# Substitutions in a nanobody against a Geobacteraceae plasmid stabilization protein

The target is a plasmid stabilization protein from Geobacteraceae, or possibly one domain of it.

Target sequence: MNIRFLEPAQNELDDAFDWYEMEQSGLGHRFLAEIQSALKRITVFPDSCSVIAPGLRRCMTRKFPYILVYGVERDTVIVVAVAHMHRRPRYWQGR

Starting nanobody (VHH): QVQLVESGGGSVQAGGSLRLSCAASGSTISDNVMAWFRQAPGKGREGVAVIRDDTYYADAVKGRFTISQDNAKNTLYLQMNSLKPEDTAMYYCAADSIILSPRYPFFSELYEYWGQGTQVTVSS

Folding the sequences together gives this model.
């Protein structure tokens, strides 16, 4: 399966990386590795994460307080949001 | 399981050339992000070149090194020209199935599979 980020989700990934690197050198690299690990699990088991709306699912990262919100179109995982757990619920609606 | 075996390392005088090879098994290299990393004594592991659809080079090697692959032989190559003493390092082949964006191709933490490395030594 292919992976594509919506532009707001890509910006969220990049912003989180920058924030973690400012907190501690190397922490952003570990965050990216965790996101990548979660995406690999999604591409193997796209139906394993919780449904949160029609055509949208939520996957929790294991080591960071982040959620991947995604949908599946044909052979592509579309990442809608890379959301900190403490963000306002469903702030990504309308994307 | 993906297995990676590097070869082609050795000693060469500054200005010389070497070609490194990485033979892959257990997966097709065209289905992966393939990369060369290097590690000099006392330093961290750093990215050198990455290939999947496009090629990416570290600034220090741009114009001197060329990454390529032979899909029929399932082999990744690194052609290293105009070698300098600062190129002295253990060179590693690495592979992964995903690249998150062009911004992050050189982060070693993002590569799941690694070879054992081949030593390149460049003398003055």
């Amino acid at each position: 399966m292919n992976i594509r980020f919506l532009e707001p989700a890509q910006n969220e990934l990049d912003d989180a990386f920058d924030w973690y690197e400012m907190e501690q050198s190397g922490l952003g690299h570990r965050f990216l590795a965790e996101i990548q690990s979660a995406l690999k699990r999604i591409t193997v088991f796209p139906d394993s994460c919780s449904v949160i709306a029609p055509g949208l699912r939520r996957c929790m990262t294991r080591k960071f307080p982040y959620i991947l919100v995604y949908g599946v179109e044909r052979d592509t995982v579309i990442v809608v949001a890379v959301a900190h757990m403490h963000r306002r619920p469903r702030y990504w609606q309308g994307r | 399981q993906v297995q990676l075996v590097e070869s082609g390392g050795g000693s060469v005088q500054a200005g010389g050339s070497l070609r490194l090879s990485c033979a892959a098994s257990g997966s097709t290299i065209s289905d992966n992000v393939m990369a060369w990393f290097r590690q000099a004594p006392g330093k961290g592991r750093e990215g050198v070149a990455v290939i999947r659809d496009d090629t990416y080079y570290a600034d220090a090697v741009k114009g001197r090194f060329t990454i390529s692959q032979d899909n029929a032989k399932n082999t990744l190559y690194l052609q290293m020209n105009s070698l300098k003493p600062e190129d002295t390092a253990m060179y590693y082949c690495a592979a992964d199935s995903i690249i998150l964006s062009p911004r992050y191709p050189f982060f070693s933490e993002l590569y799941e599979y690694w070879g054992q490395g081949t030593q390149v030594t460049v003398s003055s």

The site is mostly helical, taking in target residues from Q10 to D18 and from H29 to K40, with N2, I3 and F5 on a neighboring strand. The nanobody meets it mainly through CDR3. Numbering is sequential along each chain, with no antibody scheme: every residue mentioned up to position 40 is the target's, and every higher one is the binder's.

All structures and binding effects here are computed, not measured in a laboratory. Each mutant is made from and compared with the baseline, the best design so far.

## I99F + F107L

This CDR3 pair is strongly favored by the calculation and becomes the baseline. F99 grazes target I3, where the isoleucine had no consistent contact. L107 keeps the phenylalanine's contact with H29 but gives up F17 and L32, while binder S101 gains a hydrogen bond to Q10. These modest changes don't readily explain so large a gain, and neither substitution can be credited alone.

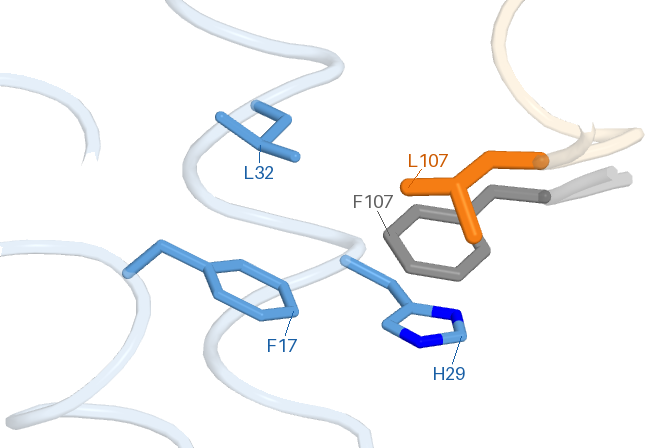
F107L beside target F17, H29 and L32, with the old side chain gray, the new one orange and target residues blue. Here and below, any dashes link polar atoms that lie close in one sampled model; only those that persist from model to model count as bonds in the text.

## R52K + Y104S

The mutant comes out behind in the prediction and is dropped. In CDR2, K52 loses the arginine's light touch on target N2. In CDR3, Y104 hydrogen-bonded to D14 and lay against F17 and L32, which serine hardly reaches. Binder R103 also loses its salt bridge to D14, though L100 and S101 find new hydrogen bonds. The missing ring is a plausible cause, but R52K may contribute.

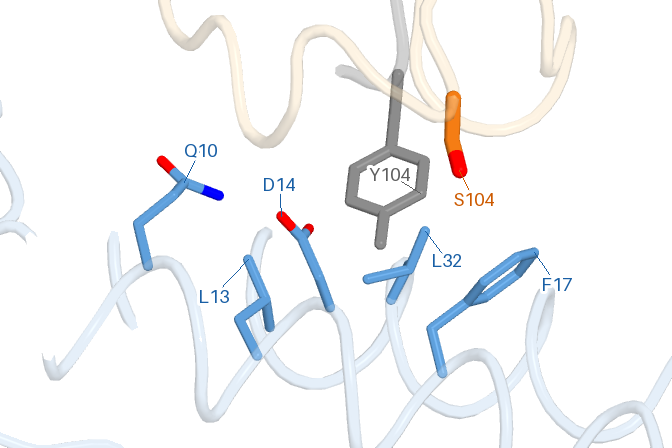
Y104S with target Q10, L13, D14, F17 and L32.

## T55K

T55K is predicted to be harmless but no help, so the baseline stays. Neither threonine nor lysine at this CDR2 position makes lasting contact with the target, which probably leaves the added charge little to act on.

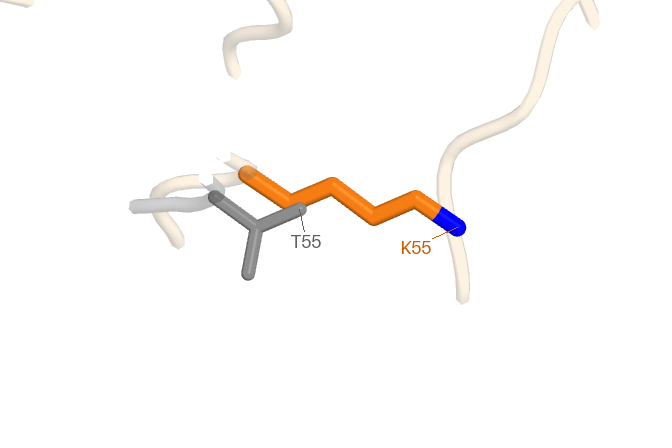
T55K, with no target residue close enough to draw.

## P105V

P105V comes out far ahead in the prediction and joins the baseline. Neither side chain at this CDR3 position consistently touches the target. Its neighbors change, though: binder R103 and L107 settle against F17, while R103 gives up D14 and S101 loses its hydrogen bond to Q10. Proline restricts the backbone, so replacing it may let the loop sit better on the target's aromatic ring.

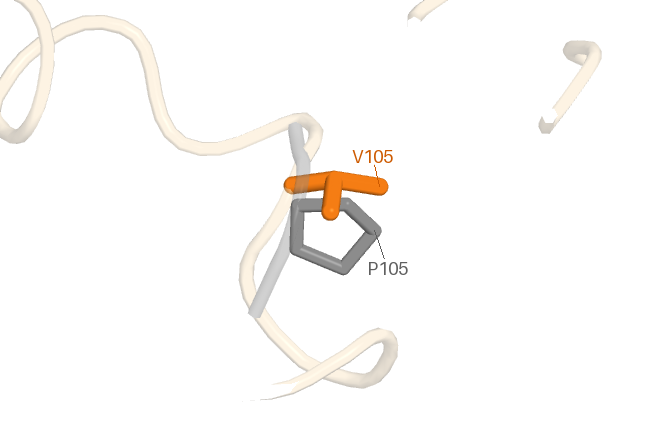
P105V, with no target residue near enough to show.

## S97T

The calculation is indifferent to S97T, and it is not kept. Serine and threonine both just brush target K40, so the extra methyl group seems to add little. Binder L107 loses contact with F17 at no evident cost.

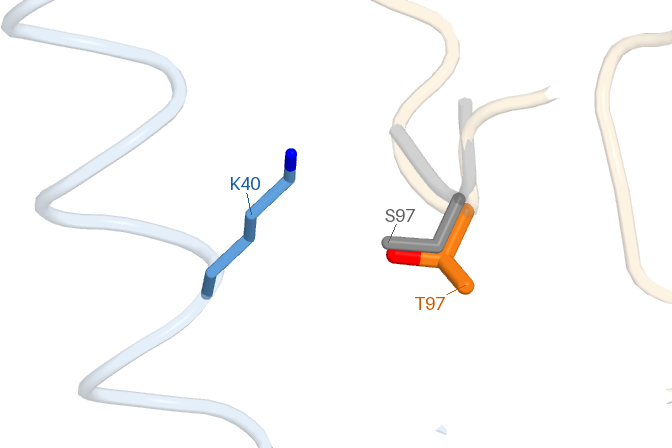
S97T beside target K40.

## Y104R

Y104R is predicted to be very harmful and is discarded. Arginine still lies against target F17 and L32, and trades the tyrosine's hydrogen bond to D14 for a salt bridge with D18. Despite new contacts to Q10 and D14 nearby, binder R103 and L107 leave F17, and L100 leaves F5. A flexible, charged chain is probably a poor stand-in for a flat ring on this hydrophobic patch, even when it finds an acidic partner.

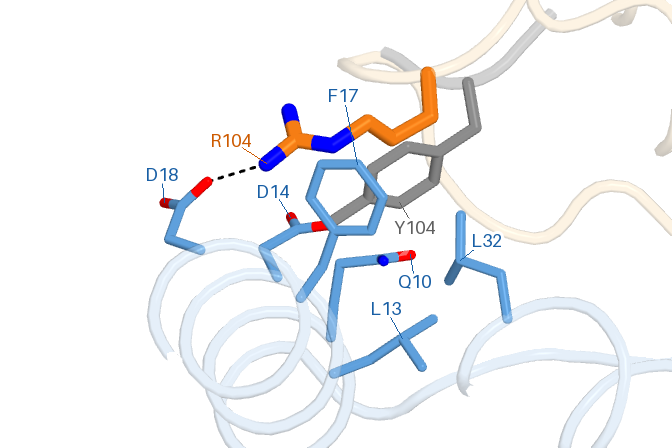
Y104R with target Q10, L13, D14, F17, D18 and L32.

## L107F + L110Q

This mutant comes out level in the prediction, leaving the baseline unchanged. The restored F107 adds target L32 to its contacts with F17 and H29. Q110 loses the leucine's contact with A33 but keeps L32, Q36 and the backbone hydrogen bond to Q36, and adds a further hydrogen bond to that residue. Both substitutions may be neutral, or their effects may cancel.

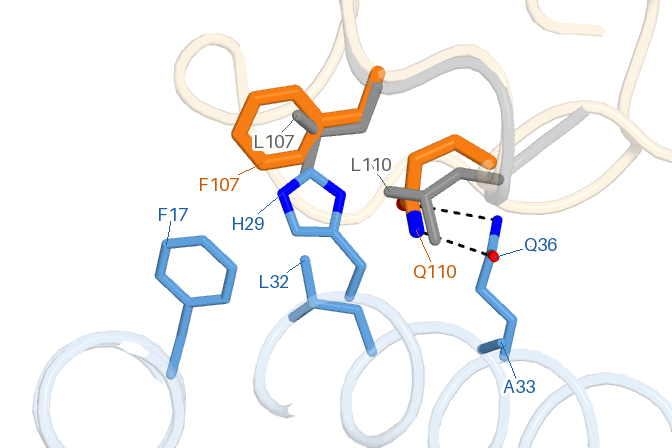
L110Q and L107F with target F17, H29, L32, A33 and Q36.

## S101D + E112D

The calculation strongly disfavors this pair, and neither is kept. S101 only skimmed target Q10, whereas D101 puts a negative charge close to D14. At 112, the shorter aspartate preserves the salt bridge with K40. Repulsion from D14 is the likelier explanation, although the pair doesn't isolate it.

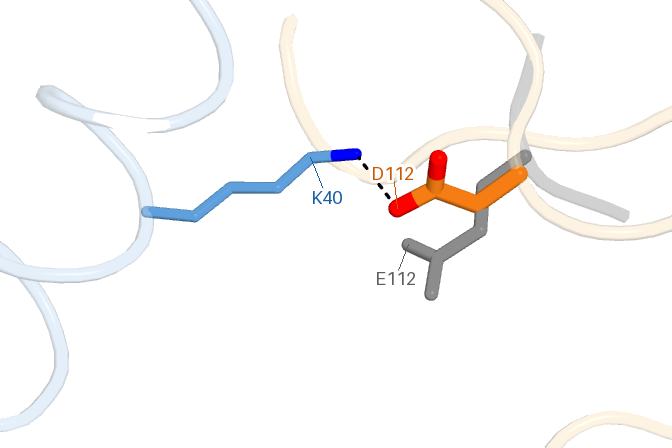
E112D beside target K40.

## S101V

S101V is predicted to be harmful, so serine stays. Valine turns a glancing contact with target Q10 into firmer ones with Q10 and F5. Binder I98 gains I3 and Y104 gains L13, while L107 loses F17. The added contacts don't explain the decline; perhaps a branched side chain hinders the backbone shape needed here.

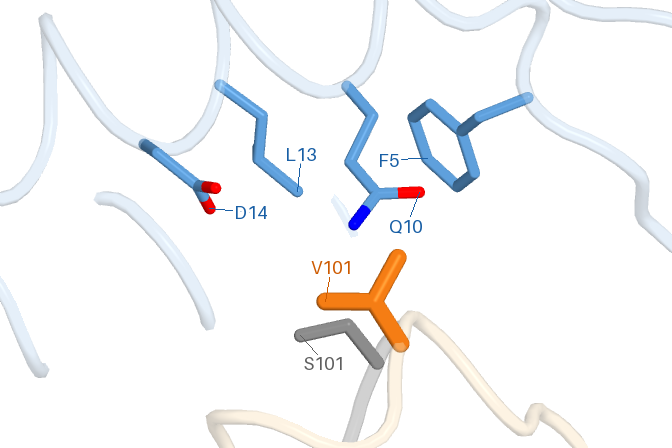
S101V with target F5, Q10, L13 and D14.

## L100F + L107V

This mutant is disfavored by the calculation and set aside. Leucine at 100 rested on target F5, L32 and Q36; phenylalanine loses L32 but reaches L13, I35 and L39. V107 keeps H29 and swaps F17 for L32, and binder L110 loses A33. The bigger ring may crowd the site, or valine may be too short, but their effects can't be separated.

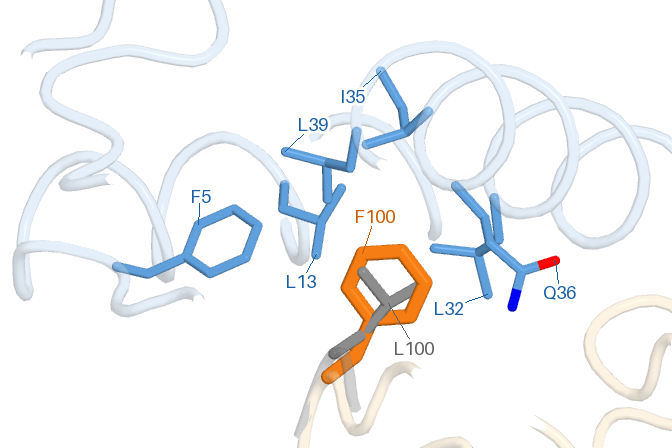
L100F among target F5, L13, L32, I35, Q36 and L39.

## L107N + E112I

These substitutions come out far behind in the prediction and are dropped. N107 hydrogen-bonds to target H29 but leaves F17, and binder E109 loses its own hydrogen bond to H29. I112 has no charge to maintain the salt bridge with K40 and scarcely meets it. Either losing hydrophobic cover or losing the charge pair could be costly.

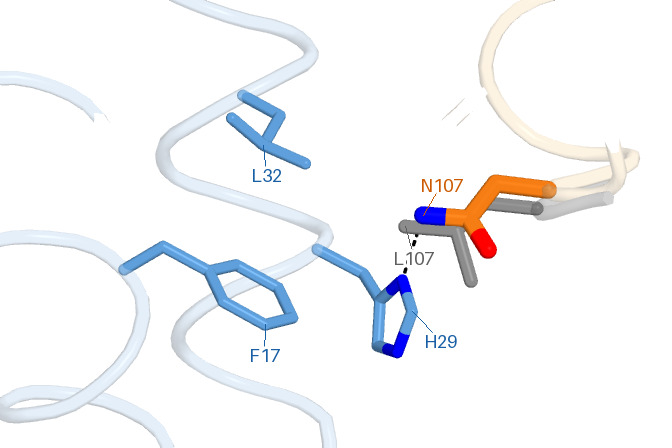
L107N with target F17, H29 and L32.

## S97D + E109S

The pair is predicted to be harmful, and the baseline stands. D97, like serine, only grazes target K40 and forms no salt bridge. E109 lay against H29 and hydrogen-bonded to it, but serine is too short to do much of either. Binder L110 also loses A33. The weakened contact with H29 is a reasonable suspect, though S97D may share the blame.

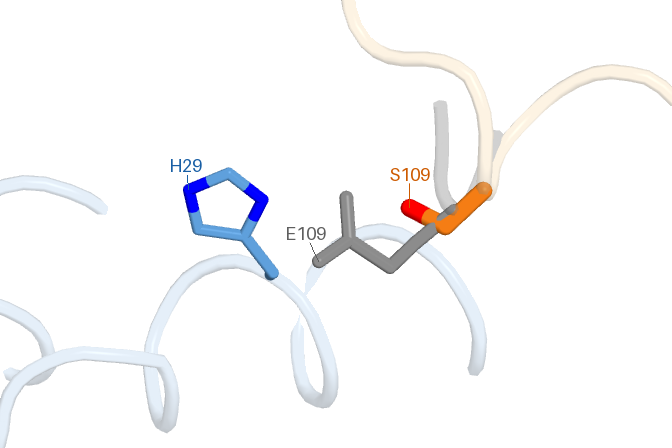
E109S beside target H29.

## D96E

D96E makes no real difference in the prediction and is not adopted. Glutamate keeps the salt bridge with target K40 and rests against Q36 instead of hydrogen-bonding to it. This suggests that either length of acidic side chain can serve here.

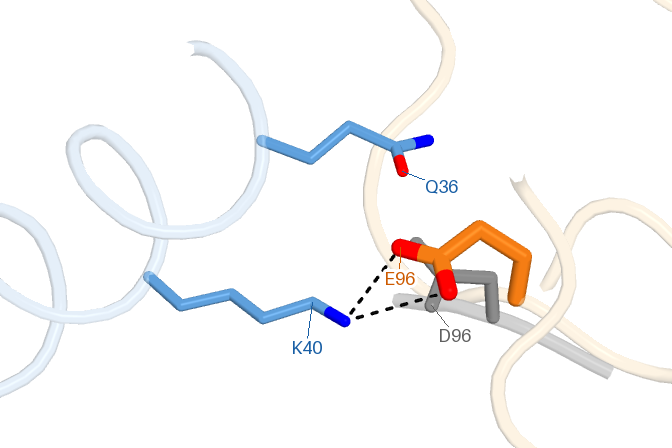
D96E with target Q36 and K40.

## Y104N

Y104N is heavily disfavored by the calculation, so tyrosine remains. Asparagine keeps contact with target L32 but loses F17 and the hydrogen bond to D14. Binder R103 leaves F17 too. As with serine and arginine at this position, L100 and S101 gain hydrogen bonds to Q10 and D14, which apparently cannot make up for the aromatic ring.

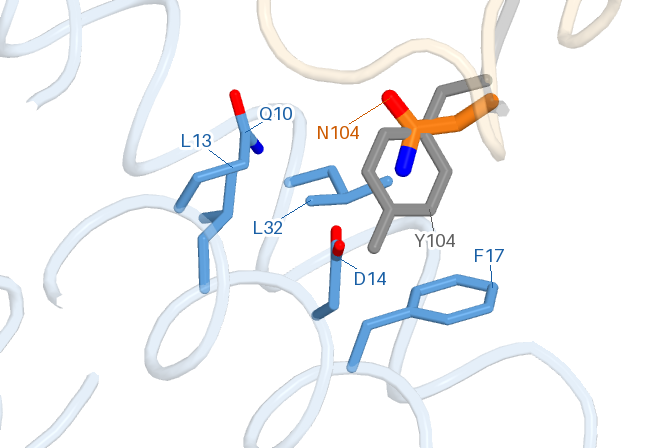
Y104N with target Q10, L13, D14, F17 and L32.

## L110P

The prediction puts L110P far behind, and it is discarded. Leucine covered target L32, A33 and Q36 and made a backbone hydrogen bond to Q36. Proline loses that bond and only skims L32 and Q36. It lacks a backbone NH and has little reach, whereas glutamine, tolerated alongside L107F, preserved both the bond and most of the packing.

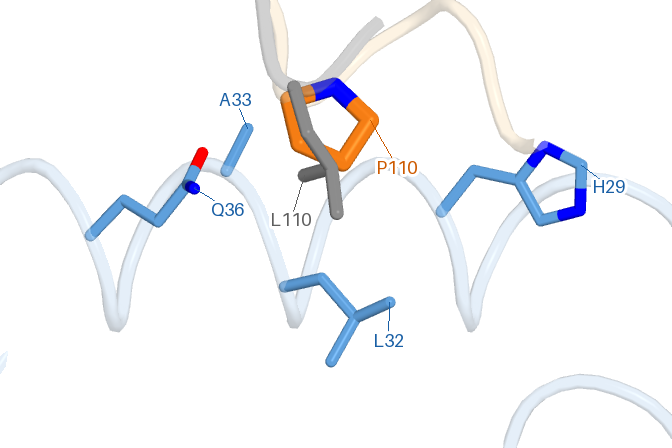
L110P with target H29, L32, A33 and Q36.

## L107Q

L107Q is predicted to be harmful and is not kept. Like asparagine, glutamine stays against target H29 and hydrogen-bonds to it, while contact with F17 and binder E109's bond to H29 disappear. With no second substitution involved, this suggests that an amide here merely displaces an existing hydrogen bond while giving up hydrophobic surface.

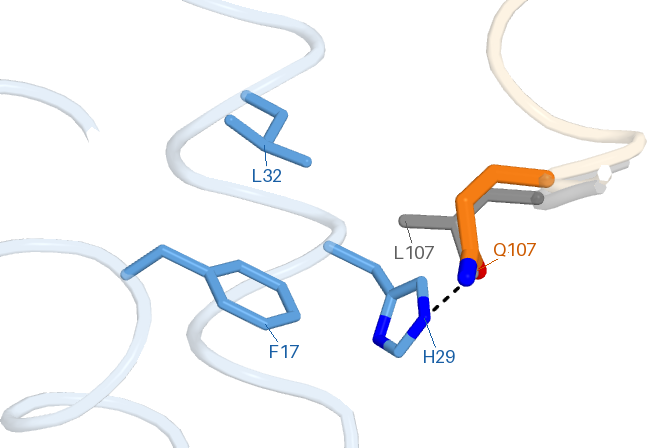
L107Q with target F17, H29 and L32.

## I98V + S101G

This pair is favored by the calculation and becomes the baseline. V98 keeps the isoleucine's contacts with target Q36, L39 and K40 and adds I3. G101, like serine, just brushes Q10. Binder L100 gains a backbone hydrogen bond to Q10, and R103 and Y104 move against D14, while R103 and L107 leave F17 and E109 sits less closely on H29. Smaller side chains may let the loop reseat, though neither substitution is isolated.

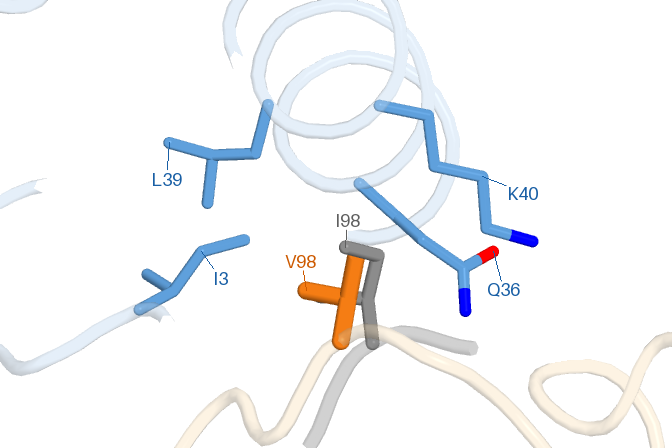
I98V with target I3, Q36, L39 and K40.

## The resulting design

The best design carries I98V + I99F + S101G + P105V + F107L. It comes out far ahead of the start in the prediction, with a confidently modelled interface.

Final sequence: QVQLVESGGGSVQAGGSLRLSCAASGSTISDNVMAWFRQAPGKGREGVAVIRDDTYYADAVKGRFTISQDNAKNTLYLQMNSLKPEDTAMYYCAADSVFLGPRYVFLSELYEYWGQGTQVTVSS

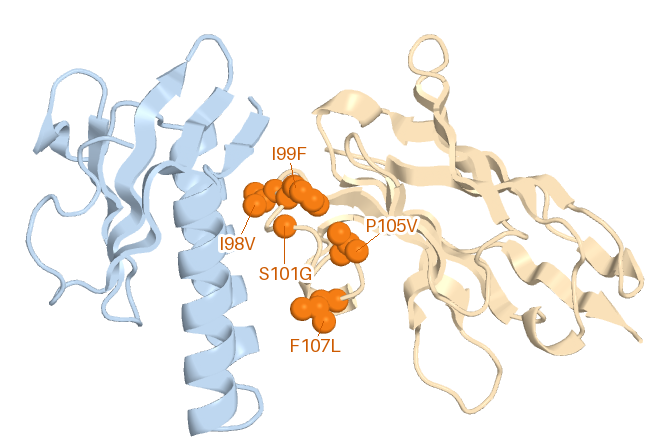
The whole final complex, with the target pale blue, the binder pale orange and side chains that differ from the start as orange spheres.

## What this target wants from a binder

The predictions favor a CDR3 that covers the hydrophobic surface of the helices and strand. Tyrosine at binder position 104 is the clearest preference, with its ring on target F17 and L32 and its hydroxyl able to bond to D14. V98 and L100 extend the cover toward I3, F5, L13 and L39. Position 107 does best with leucine or phenylalanine against H29, and 110 with a residue that reaches L32 and keeps the backbone hydrogen bond to Q36.

Around this core, the favored designs keep acidic residues at 96 and 112 for target K40, E109 for H29, and R103 for D18. R52 adds a hydrogen bond to N2 from CDR2. Loop shape also seems to matter, since valine beats proline at 105 without a contact of its own, and 101 does best with glycine or serine.

The calculations argue against arginine or small polar residues at 104, amides at 107, proline at 110 and valine at 101. On evidence from paired substitutions only, they also discourage an acid near target D14 and the removal of the glutamates' interactions with H29 and K40.